The target was a KIB1-4 beta-propeller domain-containing protein from Solanum.

Target sequence: MELEENKKEKYGQPPYSAQHPWLLICHGDVMHKQTFFSVSENRYYMKSIPELKEKTLSAYADEWLLLKNINSNDCYLWNLISNEKIQLPPLPAKCDILSCLLSAPPHDPECQVIFQIETTLDDNDTNEDEHEHENSDHEDENSDGDENEDENSDEDEDENLLTFYFCKPGYNEEFHKQDVQSIIGDSRLGIWTVFKKKIYILIGMQDILICLDLDNDSGRITATPMAKESPDLSRKYSDHPWYNDYIIQSSSNDMLLYVHLISNGRKYRLPYHFRVLQFDFVRKRWIKVESIGEIAIFISSHMRVGTTCSTKGTNLNKESIYFTYGRYLYVYDLITHSISLSLPCPHVSKRKGHDMHWLTLTE

Starting minibinder sequence: FFIEISVTPLEDPSRARLRIKMSDEENGKREEIELTAEYDELLKQVPDVVKEIKKKIPEVTEELLEDLKEEMIEMIEQMKDFQ

Predicted structure:
Amino acid sequence: MELEENKKEKYGQPPYSAQHPWLLICHGDVMHKQTFFSVSENRYYMKSIPELKEKTLSAYADEWLLLKNINSNDCYLWNLISNEKIQLPPLPAKCDILSCLLSAPPHDPECQVIFQIETTLDDNDTNEDEHEHENSDHEDENSDGDENEDENSDEDEDENLLTFYFCKPGYNEEFHKQDVQSIIGDSRLGIWTVFKKKIYILIGMQDILICLDLDNDSGRITATPMAKESPDLSRKYSDHPWYNDYIIQSSSNDMLLYVHLISNGRKYRLPYHFRVLQFDFVRKRWIKVESIGEIAIFISSHMRVGTTCSTKGTNLNKESIYFTYGRYLYVYDLITHSISLSLPCPHVSKRKGHDMHWLTLTE
Amino acid sequence: FFIEISVTPLEDPSRARLRIKMSDEENGKREEIELTAEYDELLKQVPDVVKEIKKKIPEVTEELLEDLKEEMIEMIEQMKDFQ
Repeated sequence: MELEENKKEKYGQPPYSAQHPWLLICHGDVMHKQTFFSVSENRYYMKSIPELKEKTLSAYADEWLLLKNINSNDCYLWNLISNEKIQLPPLPAKCDILSCLLSAPPHDPECQVIFQIETTLDDNDTNEDEHEHENSDHEDENSDGDENEDENSDEDEDENLLTFYFCKPGYNEEFHKQDVQSIIGDSRLGIWTVFKKKIYILIGMQDILICLDLDNDSGRITATPMAKESPDLSRKYSDHPWYNDYIIQSSSNDMLLYVHLISNGRKYRLPYHFRVLQFDFVRKRWIKVESIGEIAIFISSHMRVGTTCSTKGTNLNKESIYFTYGRYLYVYDLITHSISLSLPCPHVSKRKGHDMHWLTLTE
Repeated sequence: FFIEISVTPLEDPSRARLRIKMSDEENGKREEIELTAEYDELLKQVPDVVKEIKKKIPEVTEELLEDLKEEMIEMIEQMKDFQ
């Protein structure tokens, strides 16, 4: 009567398929423990998935995960159901991977992988390497203690170079690369998502929505402005809102969403209010929405990427935003403005060494 | 075990509802604490709420209880400041 345990023990799938996302929690000293949390059951399932040991999950499409080694920039795609692997070309050994996207599963002929990569101008690695790093990931060492960067030297692009790297997985032996400034005229980190297999990026403090067209044959990227207005007109510079903002594909209701997280502005802490806007492709502008209907939004801290699912036929909370912070799962209700906290896995260490990701595996 | 802490603002902007839902792994024996009061009163009652959580779920470590206490206070204060 032990029906399906072998297959699940060998590969990295959750206990059962569901129409809503699973929260995958990777934890332990070298990310060797994995926990799947089911929001609908309020129940966790601890596993050990060897392929995820010493890896971070950087992007995914369906059952394909883009994995990066903790100690290097070696990246590959892994199918958690079939155990297939596709090696990606090498990235520079000393660079910061700020964000990446997988536009489709690798079997899709339109599939491409794209990274936003930051390097310093001194690539001779004379040393500033270890130093430059501590500089570029401002939220890493400490979410809130390390004020070192009041004046966040974010706009120091003359010291750092931001580059797009892209390829067709399994097809290209090297990444194509282009400087972000040469394409967009601005070299700041953009938040981005895939929508209907196209890449949309908000860049320059989320001022402009741009569609990126990746031409693998020529190795060039074409940027097409979609809107001239920013998604949020009430932005306050002192709140650093761009670190908490998300642009999200919602296939559940065929919308491109912008989610703005609002805190009280003294110091970024737990957000207590959210605004949602949708992009109107006909009028080419953002429109505030008060209700998202029978869907839920799912976002995780520091990923800058999220997803949605329909709540019809489920016991998920509609009109809600599920988000992670620390070792907790929070839910914000867009209608009542209630905020809730739950502990998805009591065995997660509150120190560091955990990552949480939303995975939607059912097609 | 399962613990969920909710703060819900009310029509009266000085008041909110604090709700704690708890269950143990023993098949969903579910318990709930609910308080409705002004924000400052809710903050005063947090220590007692934490004691009730420990009583209902003895498996909770002192470290986790302290974390939950801090998060509960933060949730209430953030909501109060927004009003």

All structures and binding outcomes below were predicted by computer, not measured.

The first mutant changed the binder from I to E at position 3, D to P at 67 and D to S at 81. In the starting design, the initial reference, D67 formed salt bridges with target R327 and K350, while I3 and D81 only grazed the target. The mutant ranked far lower. S81 hydrogen-bonded to target N264, but P67 lost the bridges and may have distorted the second helix.

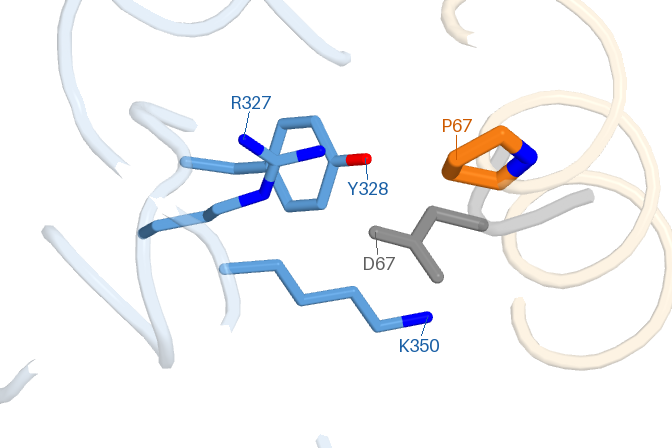
D to P at position 67 near target R327, Y328 and K350, with the old side chain gray, the new one orange and target residues blue. Throughout, dashed lines are the polar contacts of just the one model drawn; only those that persist from model to model count as bonds in the text.

Next came F to L at position 2, V to T at 7 and L to V at 64. F2 lay against target N42, V7 paired backbones with target I339, and L64 rested on target L343. The predicted effect was negative. L2 and T7 kept their contacts, but the shorter V64 hardly reached L343, a possible cause.

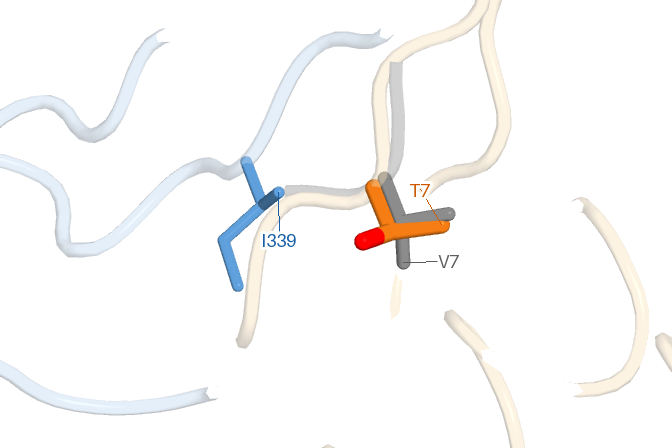
V to T at position 7, beside target I339.

P to A at position 9, D to V at 67 and F to K at 82 altered residues touching target H337, R327/K350 and Y272/H273, respectively. This mutant was expected to be a much weaker binder. It could not be placed reliably on the target, so no new contacts could explain the result.

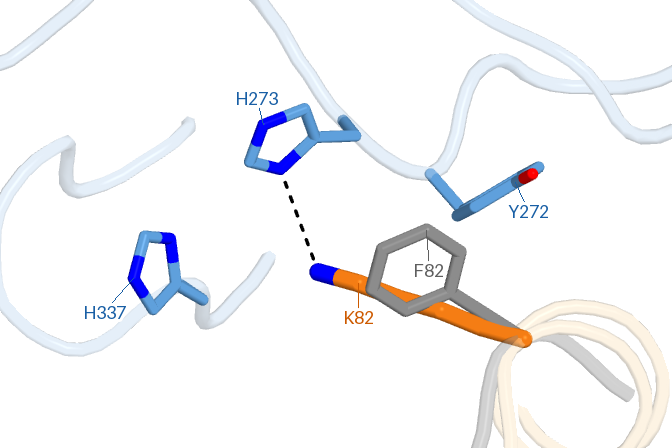
F to K at position 82, with target Y272, H273 and H337.

Another mutant combined E to W at position 4, L to S at 68 and E to L at 74. E4 touched target S340, L68 touched target Y328, and E74 paired with target R269. The ranking was essentially unchanged, and the reference stayed. W4 lay along target L341 and S342, and binder I3 gained a backbone hydrogen bond to target L343, perhaps offsetting the contacts lost at 68 and 74.

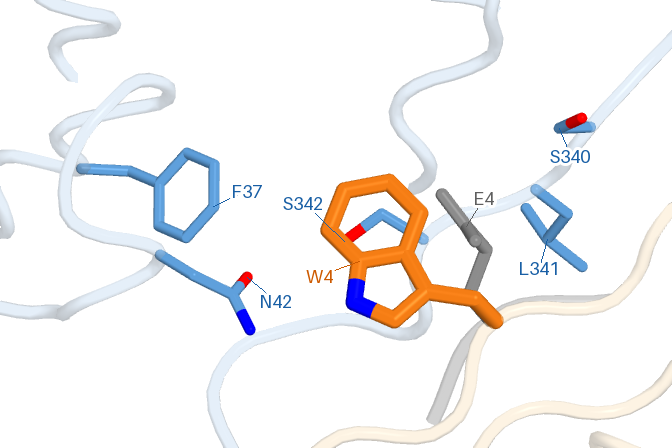
E to W at position 4, with target F37, N42, S340, L341 and S342.

D to W at position 67 and F to N at 82 replaced the partners of target R327/K350 and Y272/H273. Together they were predicted to weaken binding. W67 traded salt bridges for packing against target Y328, L341 and L343. N82 hydrogen-bonded to Y272 but lost H273, suggesting that a small amide substituted poorly for a ring.

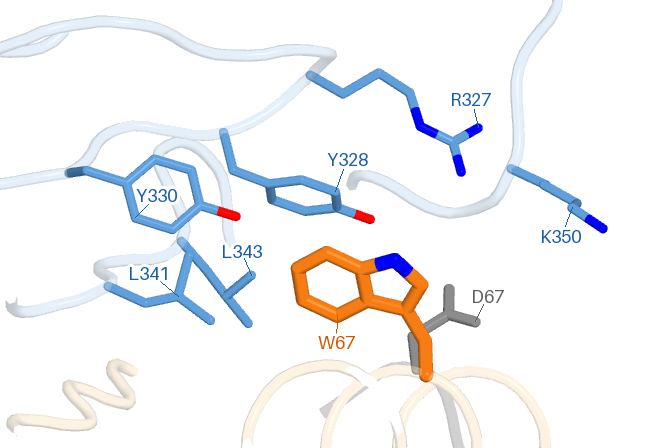
D to W at position 67, with target R327, Y328, Y330, L341, L343 and K350.

The mutations I to P at position 5, V to M at 7 and Q to M at 78 affected backbone pairing with target L341 and I339 and a contact with target Y272. The mutant ranked lower. Pairing persisted and M78 additionally reached target S263 and Y268, but binder E4 and S6 lost interactions with target S340. Proline, lacking an amide hydrogen, may have disturbed the strand.

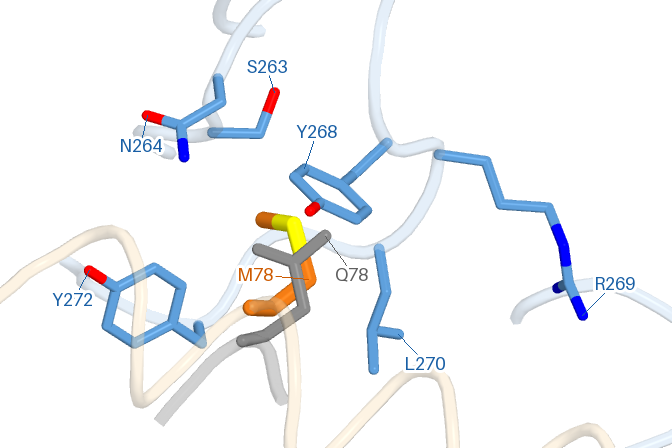
Q to M at position 78, with target S263, N264, Y268, R269, L270 and Y272.

F to I at position 2 was paired with D to L at 81. F2 contacted target N42, whereas D81 only brushed target N264. The pair was predicted to strengthen binding, and this mutant became the reference. I2 kept its contact and L81 settled against N264. Leucine's added packing and isoleucine's preference for strands could each have helped.

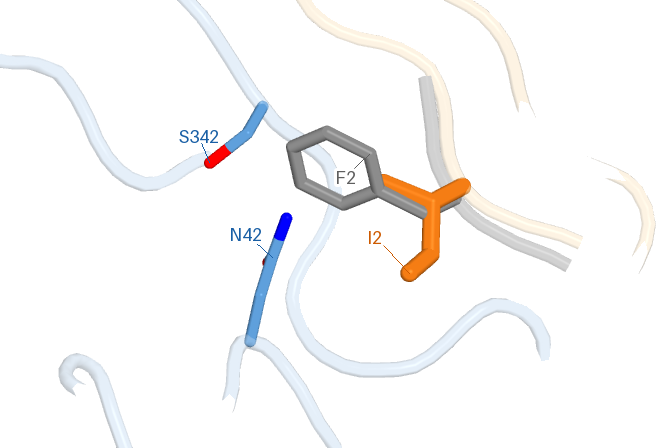
F to I at position 2, with target N42 and S342.

P to S at position 9, L to N at 68 and F to S at 82 changed the residues lying against target H337, Y328 and Y272/H273. The predicted effect was strongly negative. No dependable complex emerged, possibly because nonpolar cover for these target rings was removed all at once.

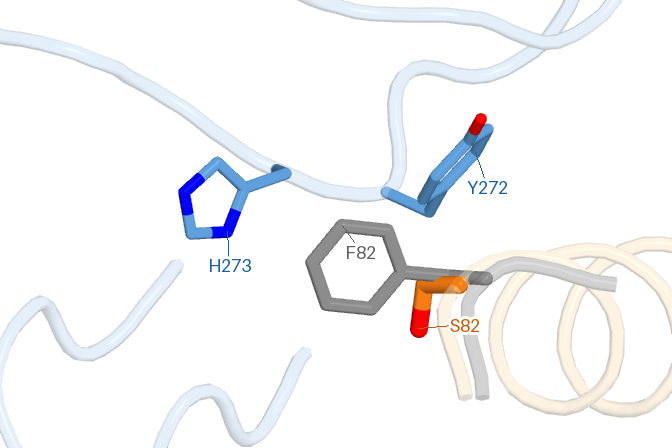
F to S at position 82, overlaid on the earlier design's pose, with target Y272 and H273.

I to V at position 5 came with D to S at 67. I5 paired backbones with target L341, while D67 bridged to target R327 and K350 and hydrogen-bonded to Y328. Predicted binding was about the same, so neither was kept. V5 preserved the pairing, S67 only skimmed Y328, and binder I3 gained a backbone bond to target L343. The salt bridges thus appeared dispensable, at least in this combination.

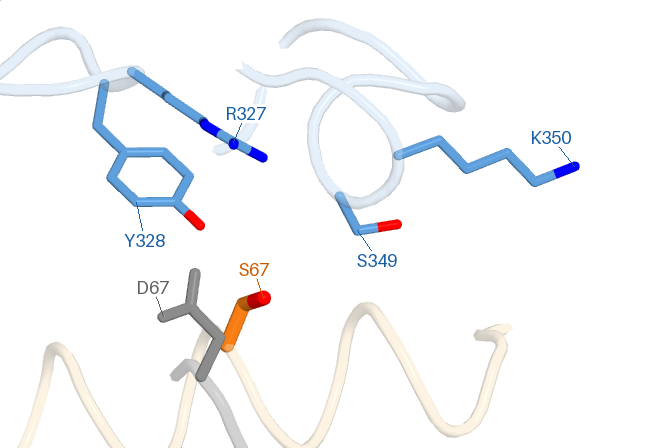
D to S at position 67, with target R327, Y328, S349 and K350.

A further mutant carried F to M at position 1, L to E at 64 and Q to M at 78. F1 grazed target P346, L64 covered target L343, and Q78 met target Y272. It ranked much lower. M78 added target N264 and Y268, but M1 and E64 made no lasting contact, and binder D67 and L68 came away from target Y328. A charge probably suited the nonpolar L343 poorly.

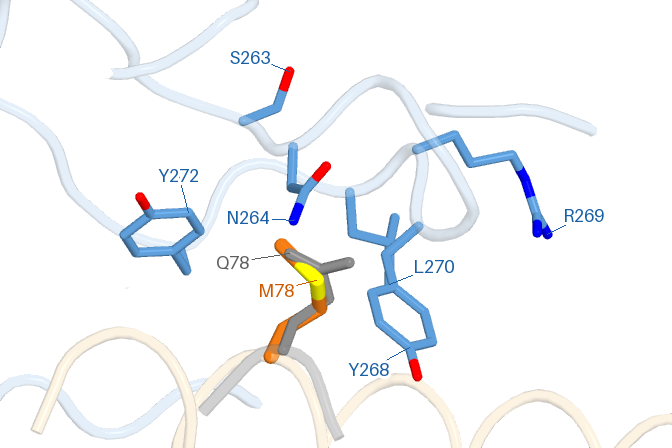
Q to M at position 78, with target S263, N264, Y268, R269, L270 and Y272.

L to Q at position 68 and Q to I at 78 altered contacts with target Y328 and Y272. A much weaker binder was expected. I78 reached target Y268 and L270 as well, yet Q68 made only glancing contacts, binder D67 lost Y328, and binder F82 lost target H273. The new side chains may have unseated the helix.

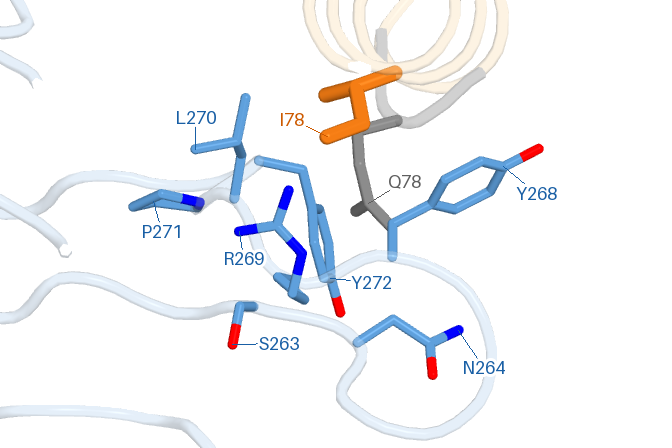
Q to I at position 78, with target S263, N264, Y268, R269, L270, P271 and Y272.

E to M at position 4 and S to D at 6 both replaced residues resting on target S340. They were predicted to weaken binding greatly. M4 made little contact and D6 hydrogen-bonded to S340, while binder V7 and T8 lost hydrogen bonds to target S338. Aspartate's low strand propensity may have contributed.

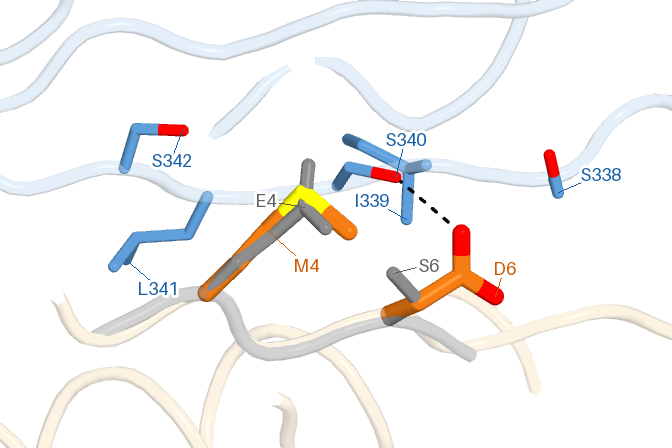
S to D at position 6 and E to M at 4, along target S338 to S342.

S to T at position 6, E to H at 71 and Q to A at 78 were then combined. S6 touched target S340, E71 lay against target Y328 and L341 and hydrogen-bonded to Y330, and Q78 touched target Y272. The mutant ranked higher and became the reference. T6, a good strand former, hydrogen-bonded to S340, and H71 kept glutamate's contacts while adding target Y325. A78 still met Y272, and its smallness perhaps let binder E74 bond to the backbone of target R269 and L270. The bonds to target S338 vanished here too, so their loss alone was unlikely to explain the preceding result.

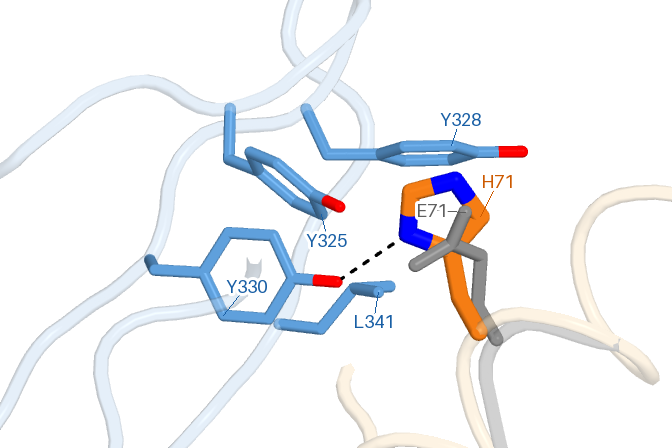
E to H at position 71, with target Y325, Y328, Y330 and L341.

F to M at position 1 accompanied L to A at 18. F1 lay on target P346, whereas L18, in the second strand, had no consistent target contact. The predicted effect was neutral, and the reference stood. Neither new residue engaged the target, suggesting that the P346 contact mattered little.

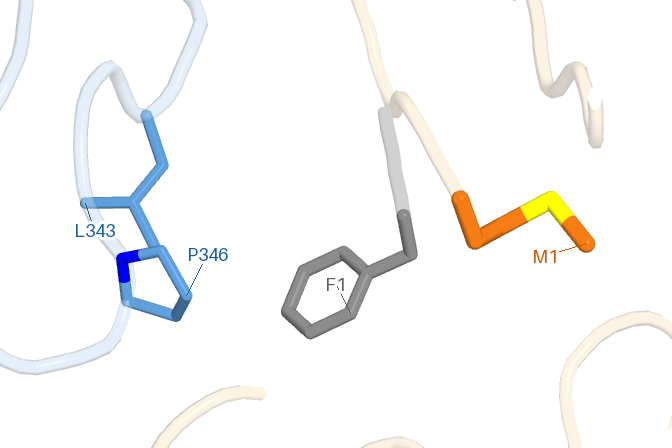
F to M at position 1, with target L343 and P346.

The best design carried I2, T6, H71, A78 and L81, and ranked far higher than the start, with a confidently predicted interface.

Final sequence: FIIEITVTPLEDPSRARLRIKMSDEENGKREEIELTAEYDELLKQVPDVVKEIKKKIPEVTEELLEDLKEHMIEMIEAMKLFQ

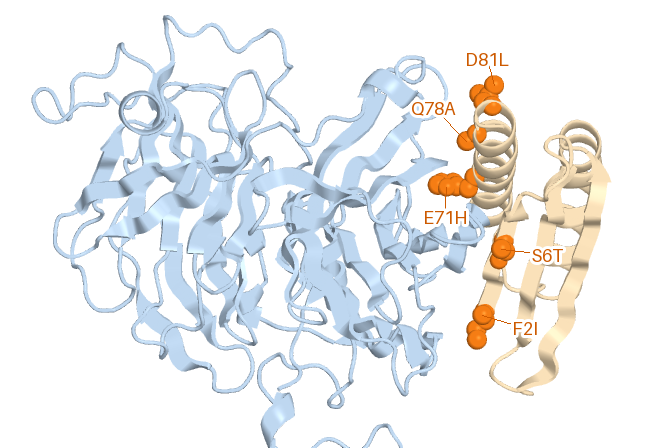
The final complex, with the target pale blue, the binder pale orange and side chains differing from the start as orange spheres.

Overall, the predictions favored a binder strand pairing through positions 5 and 7 with target L341 and I339, with strand-forming residues such as I2 and T6. Beside it, they favored a helix presenting nonpolar L64, M75 and M79 to target L343, L341 and I339, H71 to the tyrosine cluster, a small residue at 78, leucine at 81 and an aromatic ring at 82 against target Y272 and H273. Acidic residues complemented target R327 and K350, although serine was tolerated at 67, as it was at 68. Disfavored mutants included those with proline at 5 or 67, aspartate at 6, amides at 68 or larger hydrophobic residues at 78, and those replacing V7, P9, L64 or F82. Because mutations always came in groups, these individual preferences remained inferences.